The binder covers a surface of the target where several loops run beside a largely hydrophobic stretch of strand, bordered by a helix bearing charged side chains. The target is the bifunctional adenosylcobinamide kinase/adenosylcobinamide-phosphate guanylyltransferase from Eubacteriales, and the binder is a three-helix protein of 87 residues.

Target sequence: MILIIGGAYQGKLAFAKEKFNVNDKNIFFCNDESINIDFDKKIIANIDKFILAMLKNNIEPIIYIKDNIDKFKNKIITCEDISCGIVPIDYEMRMLRESIGHCLSILSKNSDKVVRLFCGIPMELK

Starting binder: SREEDEALTQFYVKAARKALSKANLKEQKAAYRRSKNSFDATIAHLKDQIKKTKDGELKEELESLLSLYEEMKRIILKDEAEYIKNN

Folding the sequences together gives this model.
């Protein structure tokens, strides 16, 4: 599993596609209206939106990720790290920020590589 | 403060240069392209937020942040230009 983190506009998906040579048809885009992930895709993009969707449906994202960690094996995951956000205005969701942080801890522990994107520049953390 | 902003800029630029020094030629070119696109998108978004913000203190904070990103962009673009000239 490879975890790619960073704020909005940091180039996470572009990096994932270019680094791992993944075409657009092999990308699943999480959104905040669905609690489903297509695990046949190589890239699972914007898992922060999936976490929000689970919270909206009263499902604990941390427990779901722990119980289903094997489904994320060999996937490339992108997540917006709200703590590294560039635009602080109107982006205040304490519970979401905390939940993303806990989920990132679990995903990072189960990742072979963790990369932070800053303005298109990849910084390997693990 | 201006001293703190300069220190943060130098820290991020140094970290970026270190990361690029570990990348191969193809990855370095891709990283400069992503960086340019990322800075352009971020700067455009900050400019839009400044235009929409009525609170003077918040507006000043956003303008300071915009200046920081513009400075980092100038440095990275200069590094890219030197890289291209030598390769």
């Amino acid at each position: 599993m490879i975890l790619i983190i960073g704020g909005a506009y940091q180039g996470k998906l572009a990096f994932a596609k270019e680094k791992f040579n993944v075409n657009d048809k092999n990308i699943f885009f999480c959104n905040d209206e669905s609690i489903n992930i297509d695990f046949d895709k190589k890239i699972i993009a914007n898992i922060d939106k999936f976490i929000l969707a689970m919270l909206k449906n009263n499902i604990e994202p941390i427990i779901y990720i722990k119980d289903n960690i094997d489904k994320f094996k060999n996937k490339i995951i992108t997540c917006e790290d709200i703590s590294c956000g560039i635009v602080p205005i109107d982006y205040e969701m304490r519970m979401l920020r905390e939940s993303i942080g806990h989920c990132l801890s679990i995903l990072s522990k189960n990742s072979d590589k963790v990369v932070r994107l800053f303005c298109g520049i990849p910084m390997e953390l693990k | 403060s201006r001293e703190e902003d300069e220190a943060l800029t130098q820290f991020y630029v140094k970290a970026a240069r270190k990361a690029l020094s570990k990348a191969n030629l193809k990855e370095q070119k891709a990283a400069y392209r992503r960086s340019k696109n990322s800075f352009d998108a971020t700067i455009a978004h900050l400019k839009d937020q400044i235009k929409k913000t009525k609170d003077g203190e918040l507006k000043e904070e956003l303008e300071s942040l915009l200046s920081l990103y513009e400075e980092m962009k100038r440095i990275i673009l200069k590094d890219e230009a030197e890289y291209i000239k030598n390769n």

Every structure and effect on binding here is a computed estimate, presumably reasonable but never measured. Each round changes the reference, the best binder so far, and is judged against it.

## Round 1: T42V

As far as binding the target goes, T42V is predicted to be beneficial. On binder helix 2, threonine only grazes target Y9, Q10 and I86, whereas valine rests against Y9. Trading a hydroxyl for a methyl probably suits that aromatic neighbor. The variant becomes the reference.

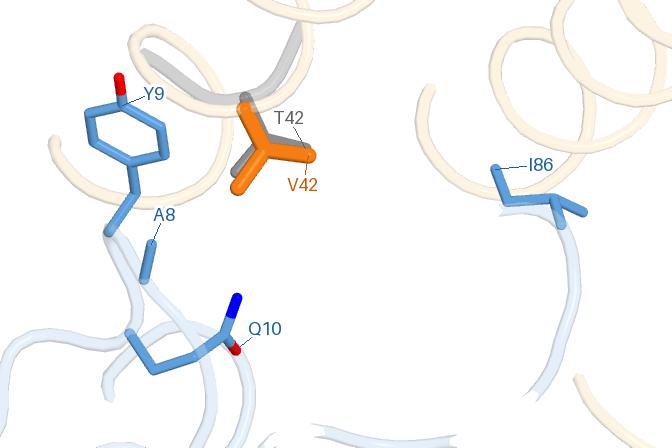
T42V, with the old side chain gray, the new one orange, and target Y9, Q10 and I86 blue. Here and below, any dashes link polar atoms that lie close in one sampled model; a bond that most other predictions lack is treated as absent in the text.

## Round 2: Y69M

Variant Y69M is predicted to lower affinity. The tyrosine on binder helix 3 lies against target C119, while methionine finds no lasting contact. A rigid ring may fill this space better than a flexible chain, and Y69 stays.

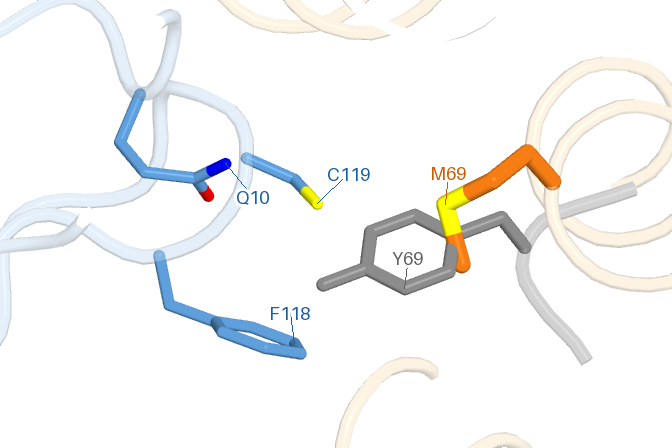
Y69M beside target Q10, F118 and C119.

## Round 3: R34Q and A41G

Here R34Q with A41G sharply lowers predicted binding. On binder helix 2, R34 lies against target A14, F15 and G120, forms a salt bridge with E18 and hydrogen-bonds to the G120 backbone. Binder A41 touches target Y9. The variant cannot be placed reliably and is dropped. Glutamine lacks arginine's charge and reach, and glycine can loosen a helix, so either could be responsible.

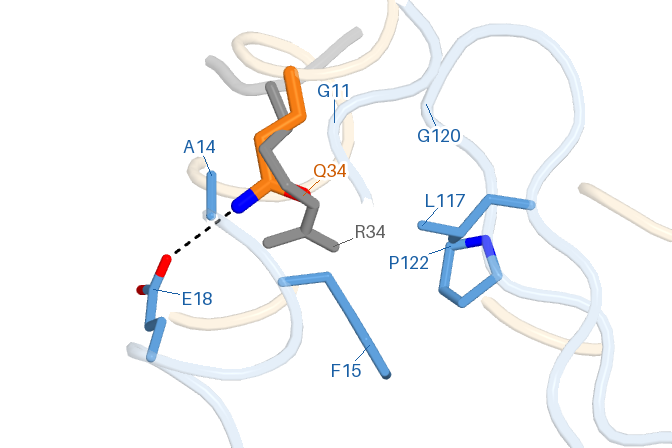
R34Q among target A14, F15, E18 and G120.

## Round 4: A16K and A19L

Taken together, A16K and A19L appear to disfavor binding in the prediction. On binder helix 1, lysine keeps alanine's contact with target I121, and leucine turns a glancing approach to target P122 into packing. Binder F11, Y12 and Y69 gain contacts, but the salt bridges from binder E27 to target K19 and binder R33 to target E18 disappear. Those losses may outweigh the gains, and neither change is kept.

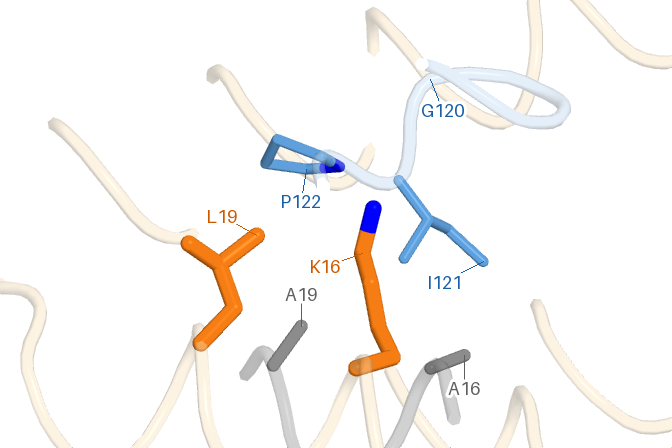
A16K and A19L near target G120, I121 and P122.

## Round 5: A16D

A16D probably makes a far worse binder, by the computed estimate. Binder A16 sits against target I121, and with aspartate no trustworthy arrangement emerges. Pressing a charge against a hydrophobic side chain is likely costly, so alanine stays.

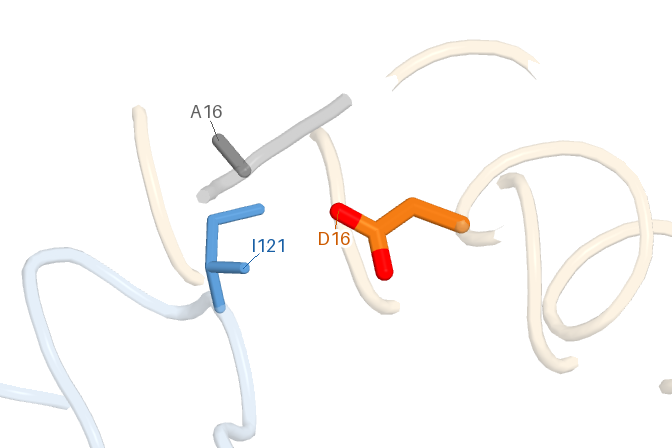
A16D, laid onto the earlier design's pose, beside target I121.

## Round 6: L58Y

For binding the target, L58Y is predicted to be neutral. Leucine on binder helix 3 meets target P88, while tyrosine meets neighboring V87. This looks like an even trade of loop contacts, and the reference stands.

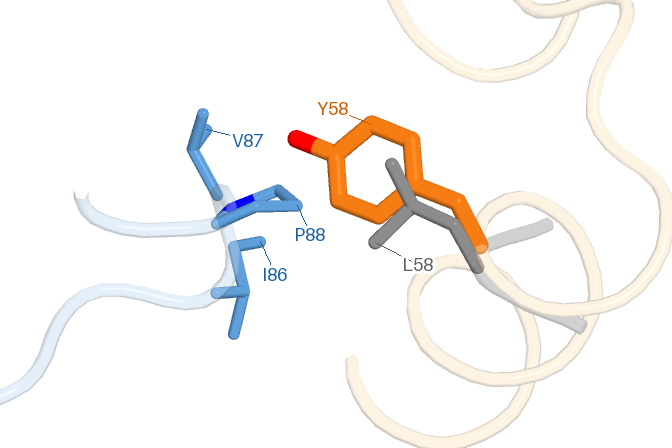
L58Y near target I86, V87 and P88.

## Round 7: E27W

Variant E27W is modelled as strongly affinity-lowering. E27 on binder helix 2 forms a salt bridge with target K19, and the variant has no dependable placement. Tryptophan removes the complementary charge and adds bulk, either of which could hurt. E27 remains.

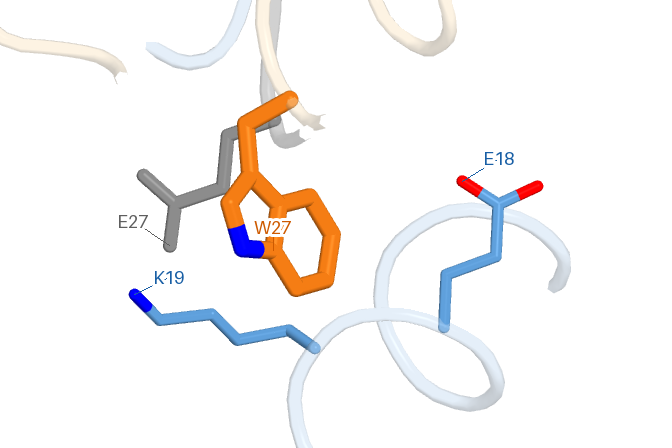
E27W beside target E18 and K19.

## Round 8: A19F and V42I

Here A19F with V42I greatly raises predicted binding. Where alanine hardly reaches target I121 and P122, phenylalanine packs against both. Isoleucine retains valine's contact with target Y9. Binder L8 and F11 now meet target F118, and F11 also reaches target M123, although binder S38 loses target Q10 and binder M72 loses target F118.

Fuller hydrophobic coverage of the strand by helix 1 plausibly explains the gain, but the credit belongs to the pair. Both changes enter the reference.

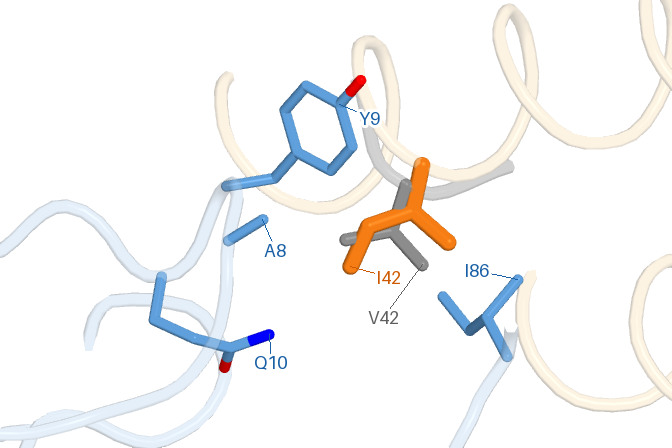
V42I beside target Y9, Q10 and I86.

## Round 9: A15P and F19I

As a pair, A15P and F19I appear to disfavor modelled binding strongly. Proline loses alanine's contact with target M123. Isoleucine keeps target I121 but trades P122 for M123, and binder L8 and F11 lose their strand contacts, despite some new packing elsewhere. Proline may distort helix 1, though its effect cannot be separated from the loss of the ring. Neither is kept.

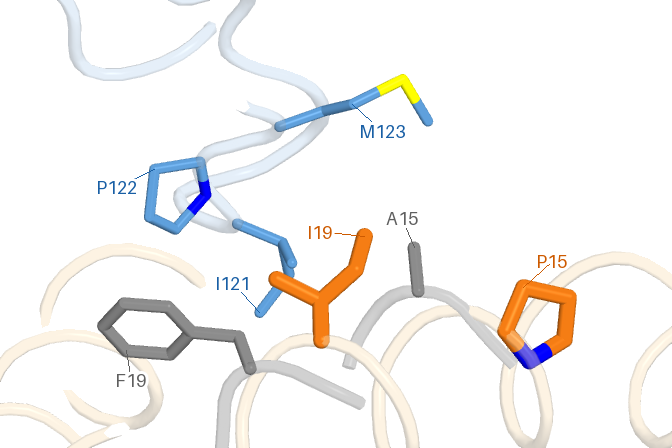
F19I and A15P near target I121, P122 and M123.

## Round 10: F19E and E70Q

F19E with E70Q is expected to give a far worse binder. Glutamate touches target I121 and M123 instead of I121 and P122, while position 70 on binder helix 3 has no lasting target contact before or after. Binder Y69 gains target I86. A charge on the hydrophobic strand is the likelier culprit, though E70Q could act indirectly. The reference stands.

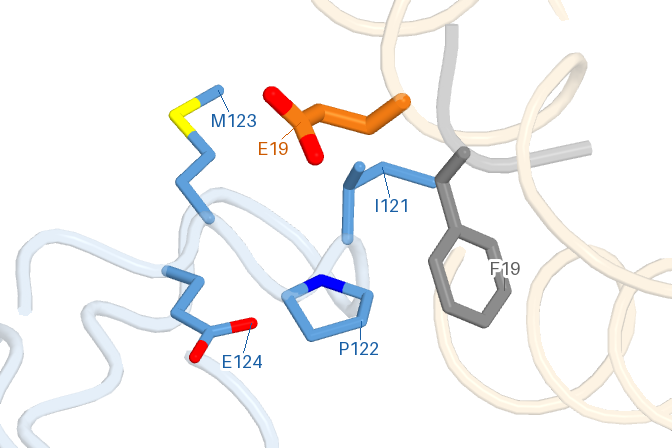
F19E near target I121, P122, M123 and E124.

## Round 11: Y12S

As far as predicted binding goes, Y12S is highly detrimental. This tyrosine on binder helix 1 spans target F118, C119 and I121, whereas serine reaches only F118. Binder L8 and F11 also lose their contacts, although binder M72 regains target F118. The large ring seems to help seat the helix, and it stays.

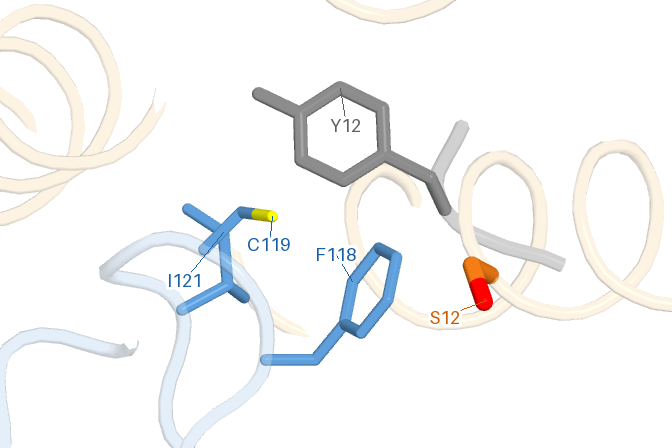
Y12S beside target F118, C119 and I121.

## Round 12: A16V and R34V

The variant with A16V and R34V is predicted to lose much affinity. In the reference, binder A16 touches target I121 and binder R34 links the target's helix to its G120 loop. The variant's placement is too uncertain to assign contacts. Valine may crowd position 16 and cannot supply arginine's polar bonds at 34. Both are dropped.

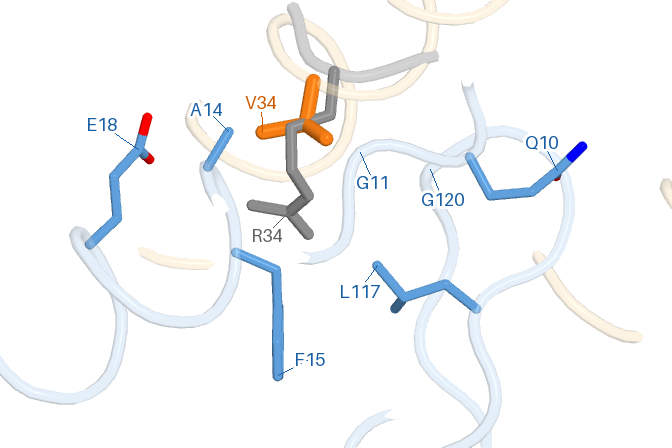
R34V among target A14, F15, E18 and G120.

## Round 13: H45F

Here H45F keeps predicted binding about steady. Both rings lie against target Y9 from binder helix 2, suggesting that either flat side chain can serve. The reference retains histidine.

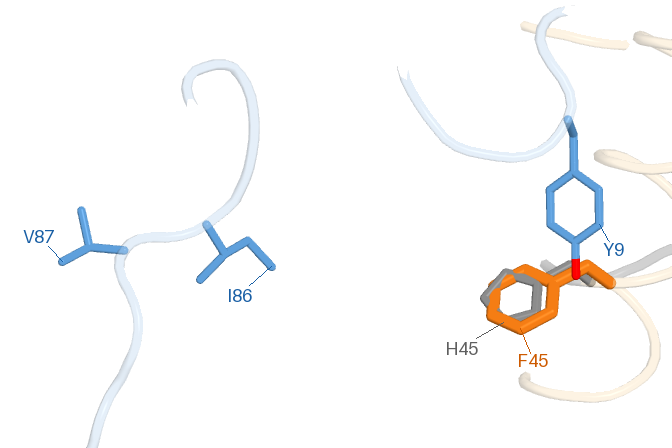
H45F near target Y9, I86 and V87.

## Round 14: S35R

Taken on its own, S35R appears to disfavor computed binding strongly. Serine on binder helix 2 hydrogen-bonds to the backbone of target C119, while arginine yields no convincing complex. Such a close approach to the backbone probably leaves little room for a long, charged side chain. S35 stays.

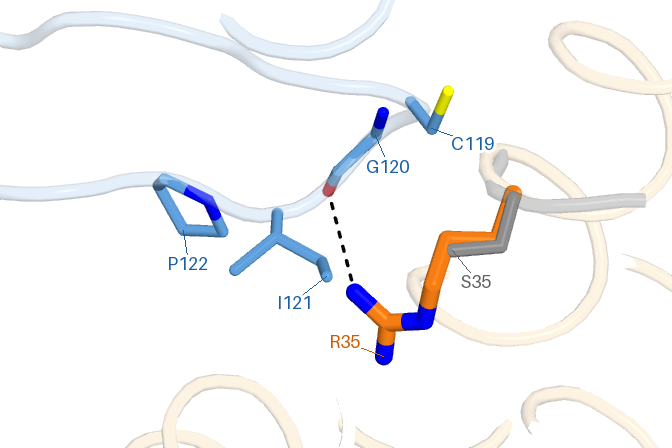
S35R beside target C119, G120, I121 and P122.

## Round 15: F19A and A23G

F19A with A23G probably gives a much worse binder, according to the prediction. Alanine only brushes target I121 and P122, where the ring packs, and binder L8 and F11 lose their contacts while binder L20 and M72 gain some. Position 23, in a binder loop, holds no steady contact either way. This supports a role for F19, although glycine's flexibility may contribute to the loss. Neither change is kept.

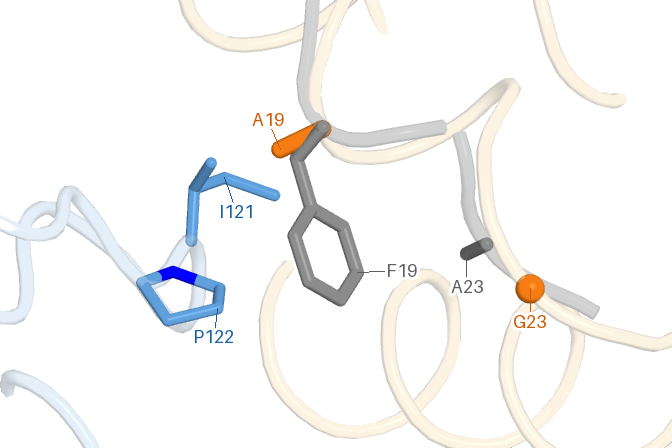
F19A and A23G with target I121 and P122.

## Round 16: A30S and R34V

For binding the target, A30S with R34V is predicted to be very detrimental. On binder helix 2, serine gains a hydrogen bond to target E18, which alanine scarcely touches, and binder S38 regains target Q10. Valine meets target G11 and A14 but gives up arginine's links to target F15, E18 and G120. The gains apparently cannot replace that network, and the reference stands.

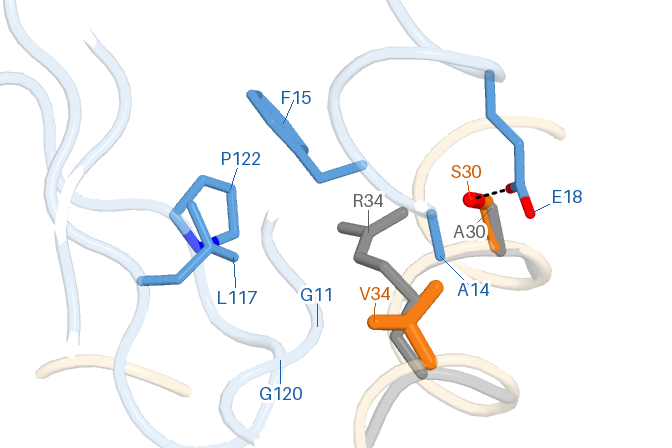
R34V and A30S among target G11, A14, F15, E18 and G120.

## Round 17: A30Q and L58M

Here A30Q with L58M raises predicted binding. Glutamine packs against target E18, which alanine only skims. Methionine reaches target P88, whereas leucine has no stable contact in the current reference. Longer side chains may close small gaps at both sites, though their separate contributions are unknown. Both are kept.

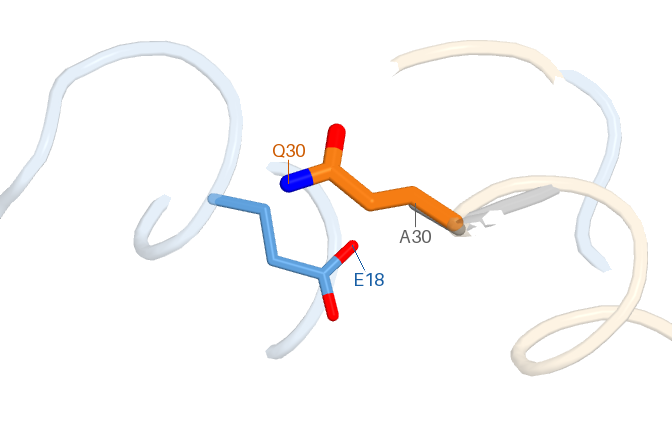
A30Q beside target E18.

## What the target wants

The best design comes from round 17. It carries A19F, A30Q, T42I (by way of valine) and L58M, and is predicted to bind far better than the start, with a confidently modelled interface.

Final binder: SREEDEALTQFYVKAARKFLSKANLKEQKQAYRRSKNSFDAIIAHLKDQIKKTKDGEMKEELESLLSLYEEMKRIILKDEAEYIKNN

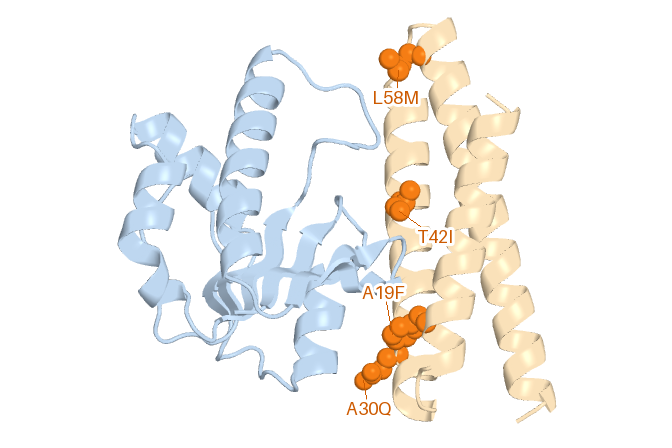
The whole final complex, with the target pale blue, the binder pale orange and side chains that differ from the start as orange spheres.

Along target F118, I121, P122 and M123, the predictions favor a hydrophobic face on binder helix 1: aromatic Y12 and F19, supported by L8 and F11, with small alanines at 15 and 16. At the target's helix they favor complementary charges, with binder E27 facing target K19, and binder R33 and R34 facing target E18, helped perhaps by binder Q30.

Beside target C119, they favor a small hydrogen-bonding serine at binder position 35 and tyrosine at 69. Against target Y9 they favor a branched hydrophobic residue at binder position 42 and accept histidine or phenylalanine at 45. Binder position 58, near target P88, seems tolerant of several large side chains.

The predictions argue against aspartate at binder position 16, shrinking Y12, enlarging S35 and giving up E27 or the Y69 ring. On the less direct evidence of paired changes, they also favor keeping R34, keeping proline out of helix 1, and avoiding a small or charged residue in place of F19.